Designing a minibinder against methylated-DNA--[protein]-cysteine S-methyltransferase

An arginine on a helix, right next to a phenylalanine, is the most distinctive residue of this site on methylated-DNA--[protein]-cysteine S-methyltransferase, a DNA repair protein. The binder is a 77-residue miniprotein that meets it with two helices. The structures and binding effects below may be plausible, but all are computed and none is measured.

Target sequence: MTQFQQLCYQTLKNKVPAGTVITYGGLAKLIGNPKAFRAVGSAMNKNPFAPAIPCHRVVKSNGDLGGFAYDISLKIKRLQAEGVSVENGKIVNFQSICL

Starting binder: QSLEEAKDRIYSLLEQLVDEGGSDEMDKMVDKIEEIVEETENAEELIEILEEVEETEGLSPIEKARMFLELLKQMQQ

Folding the sequences together gives this model.
Amino acid sequence: MTQFQQLCYQTLKNKVPAGTVITYGGLAKLIGNPKAFRAVGSAMNKNPFAPAIPCHRVVKSNGDLGGFAYDISLKIKRLQAEGVSVENGKIVNFQSICL
Amino acid sequence: QSLEEAKDRIYSLLEQLVDEGGSDEMDKMVDKIEEIVEETENAEELIEILEEVEETEGLSPIEKARMFLELLKQMQQ
């Protein structure tokens, strides 16, 4: 596991609480590497520590959940358990709950 | 605006373009854009280019990326 991956996972765990979401670019900014939004996506896809490392809280900049359908039902279930509403693959009230 | 703020705005635009129109071609353009932006130390030029791209209507995500790259290349000359 790379230092970049460790930084992504630790920052996500420590800075993005239940009931909120962050974009891939938002997490890249938090770790001090704002250009790395695509690499953050790769780190989320490789996360072996779900749900302790809450990759389900990382979403697209337009409020879409993400493009990988096989993870979508679990991602939705975890967000809903944390009080985040999802309709038609989108975060409800995205602007108010995105960090 | 500081250079870091200018670059942050650009990376936010690039994230939007990838989310709206991602492809191998888009990824290659974003790579080239990032290379030029990282080497640039003039925030005002970056902001001028960013604003021109943002103000141009009717462009698809790939067309916006292409316009941004072309303007950045002109800046380097």
């Amino acid at each position: 596991m790379t230092q970049f991956q460790q930084l992504c996972y630790q920052t996500l765990k420590n800075k993005v609480p239940a009931g909120t979401v962050i974009t891939y670019g938002g997490l890249a900014k938090l770790i001090g590497n704002p250009k790395a939004f695509r690499a953050v996506g790769s780190a989320m896809n490789k996360n072996p520590f779900a749900p302790a490392i809450p990759c389900h809280r990382v979403v697209k900049s337009n409020g879409d959940l993400g493009g990988f359908a096989y993870d979508i039902s679990l991602k939705i279930k975890r967000l809903q358990a944390e009080g985040v509403s999802v309709e038609n693959g989108k975060i409800v009230n995205f602007q108010s709950i995105c960090l | 605006q500081s250079l870091e703020e200018a670059k942050d705005r650009i990376y936010s635009l690039l994230e939007q373009l990838v989310d709206e129109g991602g492809s191998d071609e888009m990824d290659k353009m974003v790579d080239k854009i990032e290379e030029i932006v990282e080497e640039t130390e003039n925030a005002e030029e970056l902001i001028e280019i960013l604003e021109e791209v943002e103000e141009t209507e009717g462009l698809s995500p790939i067309e916006k990326a292409r316009m941004f790259l072309e303007l950045l290349k002109q800046m380097q000359q």

The binder's first helix lies against the target's Gly25, Lys29 and Phe37, and its loop residues Pro34, Lys35, Lys60 and Ser61. The second helix faces the target's Arg38 and Lys35. Every mutation is in the binder, and each step is compared with the baseline, meaning the best design so far.

Step 1. Tryptophan goes in place of Asp8, which packs on the target's Pro34, and tyrosine in place of Asp31, which forms a salt bridge with the target's Arg38. The variant is predicted to bind far worse and has no reliable pose. Added bulk or the missing charge pair could be responsible, but the two mutations can't be separated.

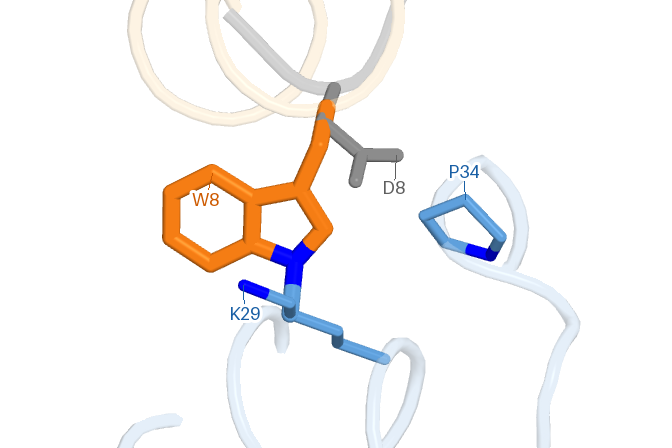
Tryptophan in place of Asp8 near the target's Lys29 and Pro34, with the old side chain gray, the new one orange and target residues blue. Here and below, any dashes link polar atoms that lie close in one sampled model; the description keeps to bonds found in a majority of the models.

Step 2. Tyrosine goes in place of Leu14, which rests on the target's Phe37. The modelled interface deteriorates sharply, and no dependable binding arrangement emerges. This spot probably suits a compact hydrocarbon side chain, with little room for a ring and its hydroxyl.

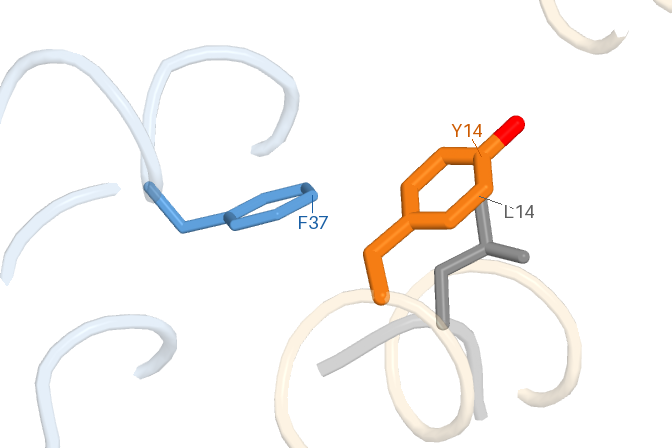
Tyrosine in place of Leu14, with the target's Phe37.

Step 3. This step puts threonine in place of Asp8, beside the target's Pro34, and lysine in place of Gln16, which only grazes the target's Ser61. The pair is expected to enhance affinity, and both mutations enter the baseline. Thr8 packs on the target's Lys29, while Lys16 stays as peripheral as the glutamine. Threonine's methyl group may suit the hydrocarbon stem of Lys29, though neither mutation is tested alone.

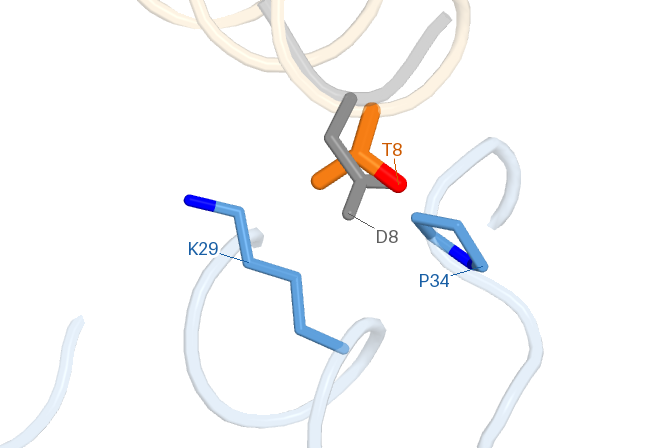
Threonine in place of Asp8, with the target's Lys29 and Pro34.

Step 4. Next is histidine in place of Tyr11, whose ring packs on the target's Pro34 and Lys35. This is predicted to bind much worse, with no trustworthy pose. Proline rings and lysine stems make good partners for a broad aromatic face, and the smaller, more polar histidine probably covers them poorly.

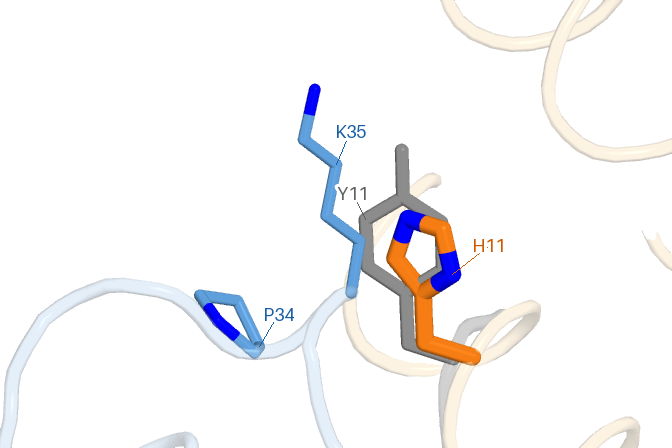
Histidine in place of Tyr11, with the target's Pro34 and Lys35.

Step 5. Tyrosine goes in place of Val18, which touches the target's Phe37. The modelled interface improves greatly, and this becomes the baseline. Tyr18 packs on both Phe37 and the neighboring Arg38. Elsewhere, the binder's Glu15 gains a hydrogen bond to the target's Thr23, and its Glu34 gains packing and a salt bridge with the target's Lys35. An aromatic ring suits both a phenyl group and arginine's flat, charged tip, so spanning the two may settle the whole binder against the site.

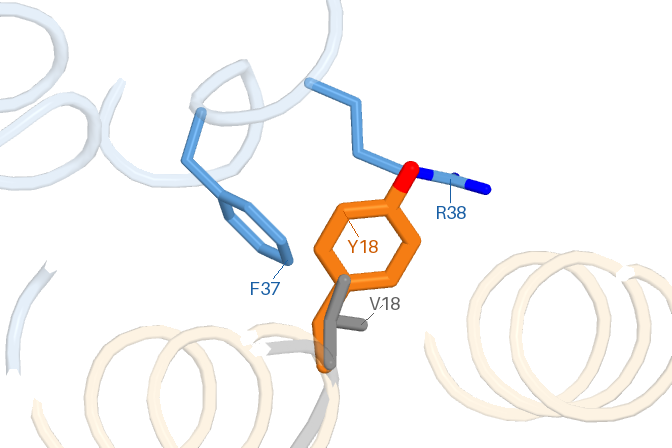
Tyrosine in place of Val18, with the target's Phe37 and Arg38.

Step 6. Aspartate goes in place of Tyr18, which covers the target's Phe37 and Arg38, and threonine in place of Glu38, which packs on the target's Lys35. Together they are expected to reduce affinity severely. Asp18 still touches Phe37 and forms a salt bridge with Arg38, but Thr38 hardly reaches Lys35. The binder's Asp27 loses its backbone hydrogen bond to Arg38, and its Glu34 loses its salt bridges to Lys35 and Arg38. The new charge pair seems a poor trade, although either mutation could contribute. The baseline keeps Tyr18 and Glu38.

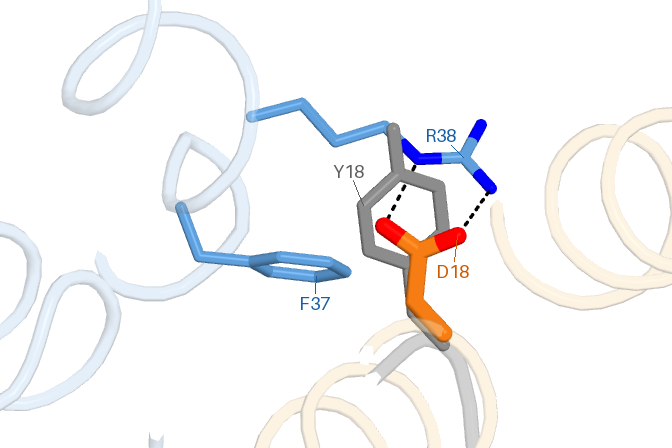
Aspartate in place of Tyr18, with the target's Phe37 and Arg38.

Step 7. Here asparagine is in place of Glu15, which hydrogen-bonds to the target's Thr23 and Gly25 backbone and packs on its Phe37 and Ser61. The variant is predicted to bind far worse. Asn15 holds on to Gly25 and Phe37 but loses Thr23 and Ser61. Being shorter and neutral, it probably can't span this polar patch as glutamate does.

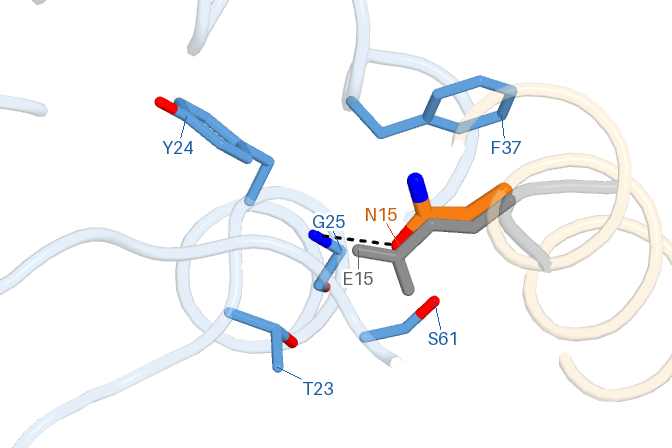
Asparagine in place of Glu15, with the target's Thr23, Tyr24, Gly25, Phe37 and Ser61.

Step 8. Tyrosine goes in place of Asp27, which holds the target's Arg38 through a salt bridge and a backbone hydrogen bond, and glutamine in place of Val30, which packs on the same arginine. The modelled interface deteriorates badly. Tyr27 keeps the backbone bond and packs on Arg38 with no charge to offer, while Gln30 only brushes Phe37 and Arg38. The binder's Tyr18 comes off both of those residues, and its Glu15 loses the target's Thr23. The larger side chains may crowd the space around the arginine.

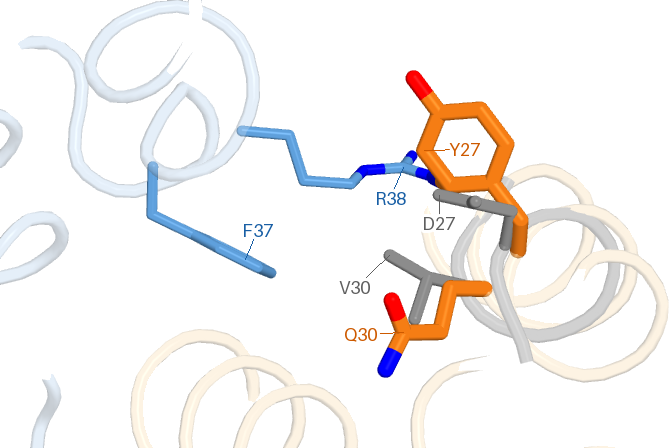
Tyrosine in place of Asp27 and glutamine in place of Val30, with the target's Phe37 and Arg38.

Step 9. With alanine in place of Glu38, the mutation falls on a residue that packs against the target's Lys35. It is expected to reduce affinity. Ala38 makes no lasting contact, and the binder's Glu34 also loses its packing and salt bridge with Lys35. The long glutamate may help keep that lysine positioned for its neighbor.

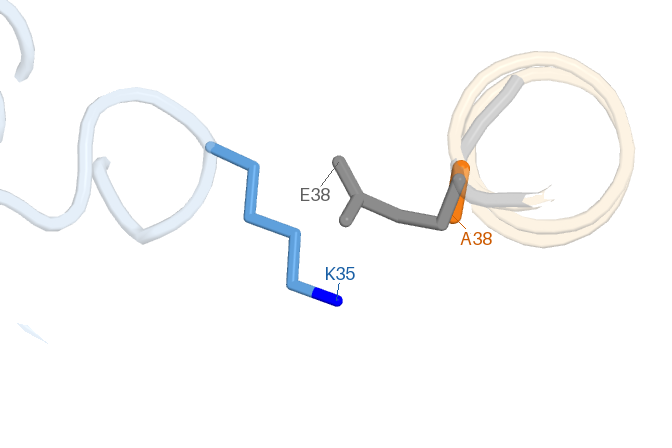
Alanine in place of Glu38, with the target's Lys35.

Step 10. Methionine goes in place of Tyr18, the ring lying on the target's Phe37 and Arg38. This variant is predicted to bind much worse. Met18 only skims both residues, and the contacts that arrived with the tyrosine disappear: binder Glu15 with target Thr23, and binder Glu34 with target Lys35. A flexible hydrophobic chain is apparently no substitute for a flat ring here.

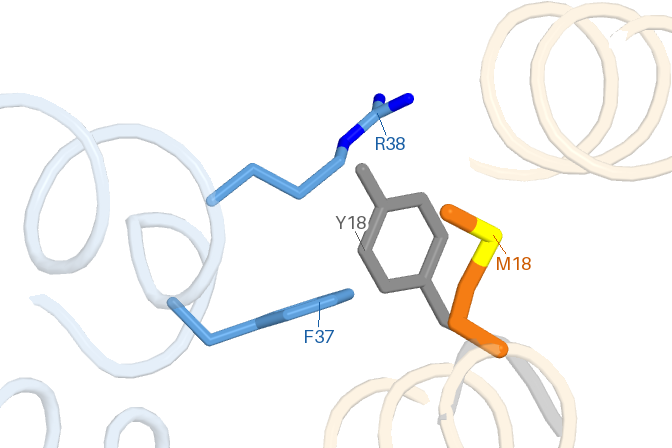
Methionine in place of Tyr18, with the target's Phe37 and Arg38.

Step 11. This step has arginine in place of Lys16, at the fringe near the target's Ser61, and serine in place of Asp31, a salt-bridge partner of the target's Arg38. The modelled interface deteriorates. Arg16 remains marginal, and Ser31 makes a neutral hydrogen bond to Arg38. The binder's Glu38 gains a salt bridge to the target's Lys35, but its Glu34 lets go of that lysine and its Glu15 loses the target's Thr23. The missing charge at position 31 is a plausible cause, though it isn't isolated.

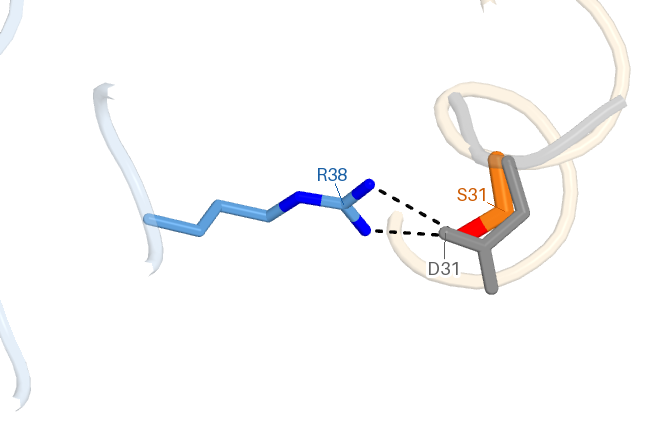
Serine in place of Asp31, with the target's Arg38.

Step 12. Tryptophan goes in place of Ser12, which hydrogen-bonds to the target's Lys29. The result is predicted to bind worse. Trp12 packs on the lysine, but the hydrogen bond is gone. The added surface seems not to make up for a small, well-placed hydroxyl.

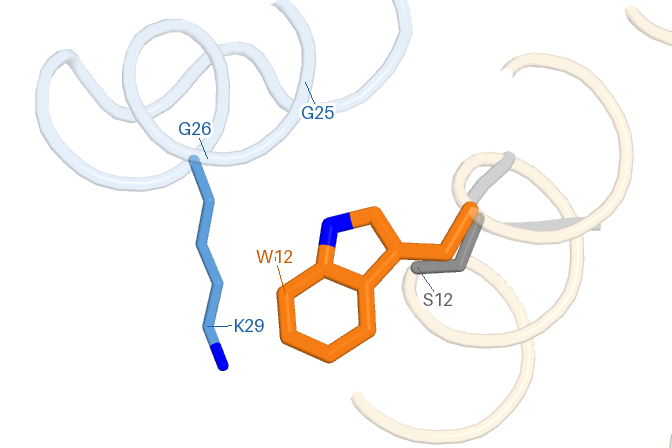
Tryptophan in place of Ser12, with the target's Gly25, Gly26 and Lys29.

Step 13. Alanine goes in place of Tyr11, which covers the target's Pro34 and Lys35, and histidine in place of Glu15, which contacts the target's Thr23, Gly25, Phe37 and Ser61. A large reduction in affinity is expected, and the binder finds no convincing pose. Both positions have already proved sensitive to single mutations, so either change might be enough.

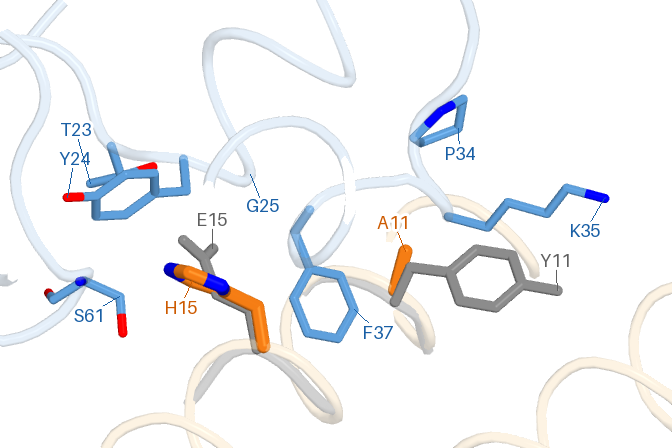
Histidine in place of Glu15 and alanine in place of Tyr11, laid onto the baseline's pose, with the target's Thr23, Tyr24, Gly25, Pro34, Lys35, Phe37 and Ser61.

Step 14. Now aspartate is in place of Glu38, the residue resting on the target's Lys35. The modelled interface deteriorates. Asp38 forms a salt bridge with Lys35, but the binder's Glu34 loses its own bridge and packing there, just as it does with alanine. Glutamate's length therefore seems to matter, since keeping the charge is not enough.

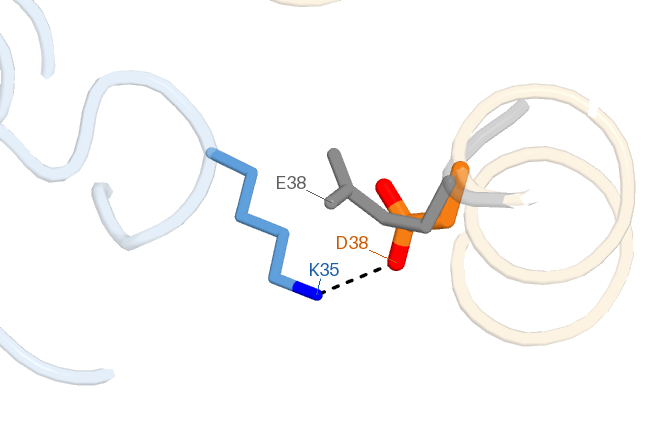
Aspartate in place of Glu38, with the target's Lys35.

Step 15. Tyrosine goes in place of Asp27, this time with Val30 unchanged, at the position that makes a salt bridge and backbone hydrogen bond with the target's Arg38. It is predicted to bind far worse. Tyr27 has no stable contact, and the binder's Val30 slips off Arg38. Binder Glu15 loses target Thr23, and binder Glu34 stops packing on target Lys35, though binder Glu38 gains a salt bridge there. This mutation is costly even without the glutamine of step 8, probably because the small acid anchors the arginine.

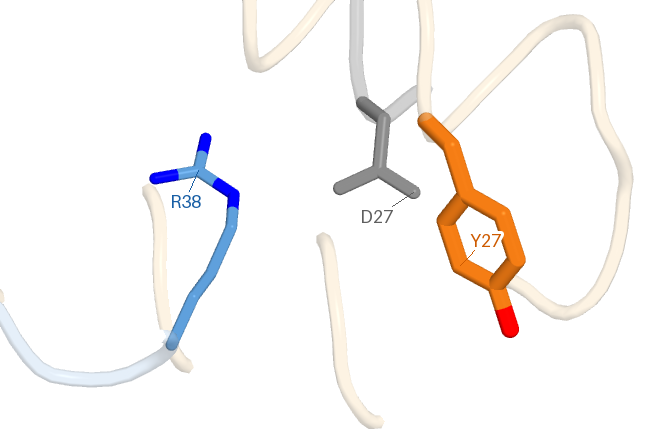
Tyrosine in place of Asp27, with the target's Arg38.

Step 16. Leucine goes in place of Tyr18, on the target's Phe37 and Arg38, and histidine in place of Asp27, which pairs with that arginine. The combination is expected to reduce affinity greatly. Leu18 still packs on both residues, but His27 scarcely meets Arg38, and the surrounding contacts shift just as in step 15. That resemblance points to the loss of Asp27, although leucine may share the blame.

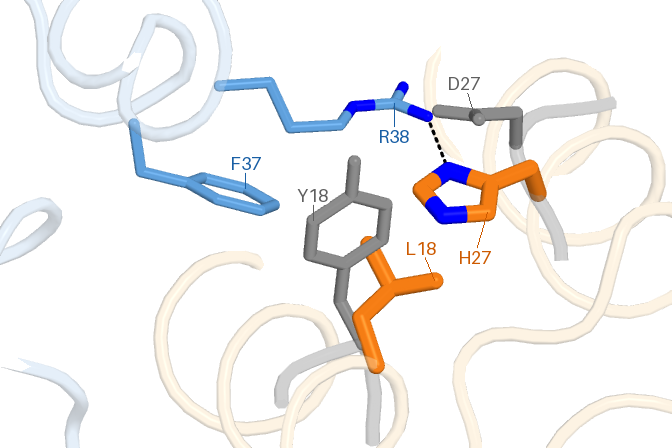
Leucine in place of Tyr18 and histidine in place of Asp27, with the target's Phe37 and Arg38.

Step 17. Aspartate goes in place of Glu15, which reaches the target's Thr23, Gly25, Phe37 and Ser61. The modelled interface deteriorates drastically, leaving no reliable pose. The charge is the same and the chain just one carbon shorter, so together with the asparagine result this suggests that reach is essential.

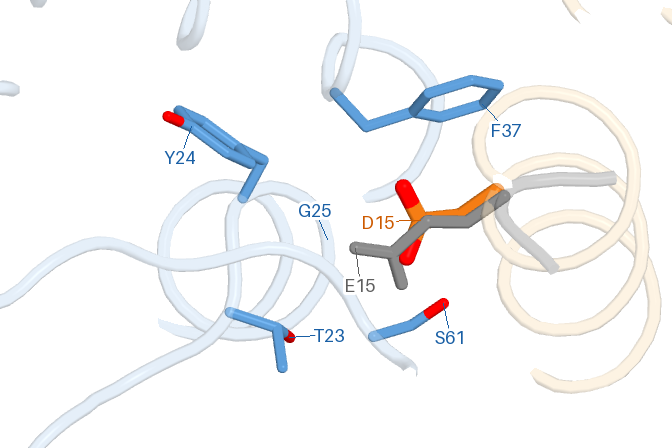
Aspartate in place of Glu15, with the target's Thr23, Tyr24, Gly25, Phe37 and Ser61.

Step 18. This step puts isoleucine in place of Tyr18, on the target's Phe37 and Arg38, and lysine in place of Glu38, against the target's Lys35. The variant is predicted to bind far worse, and its placement is uncertain. It removes the ring and brings a positive charge toward a lysine, and either could explain the result.

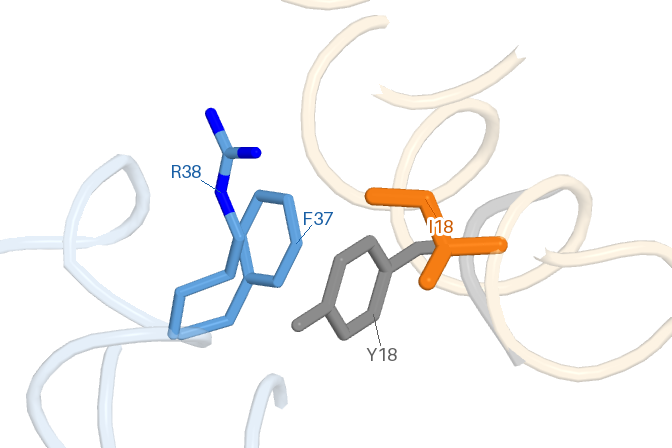
Isoleucine in place of Tyr18, with the target's Phe37 and Arg38.

The best design overall is the baseline from step 5, with threonine in place of Asp8, lysine in place of Gln16 and tyrosine in place of Val18. It is predicted to bind far better than the starting binder, and its interface is modelled with confidence.

Final binder: QSLEEAKTRIYSLLEKLYDEGGSDEMDKMVDKIEEIVEETENAEELIEILEEVEETEGLSPIEKARMFLELLKQMQQ

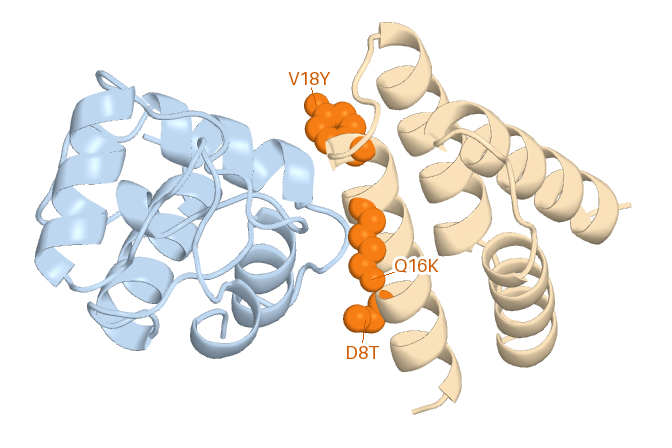
The whole final complex, with the target pale blue, the binder pale orange and the side chains that differ from the start as orange spheres.

So what does this target want? On the binder's first helix, the predictions favor tyrosine at 18 across the target's Phe37 and Arg38, a compact leucine at 14 against Phe37, and tyrosine at 11 over Pro34 and Lys35. Position 15 needs glutamate's full length to reach the target's Thr23 and Gly25 backbone. Small hydroxyl side chains suit the area by the target's Lys29, with serine at 12 and, less certainly, threonine at 8. The binder's Asp19 contacts the target's Lys60 and Ser61 but is never varied.

On the second helix, the predictions favor acids facing the target's positive charges: Asp27, Asp31 and Glu34 around Arg38, with Val30 packed alongside, and Glu34 and Glu38 at Lys35. They argue against shortening the glutamates at 15 and 38, giving up either interface tyrosine, or putting large rings at 12, 14 or 27. A new salt bridge is also no guarantee of better predicted binding when neighboring contacts are lost along the way.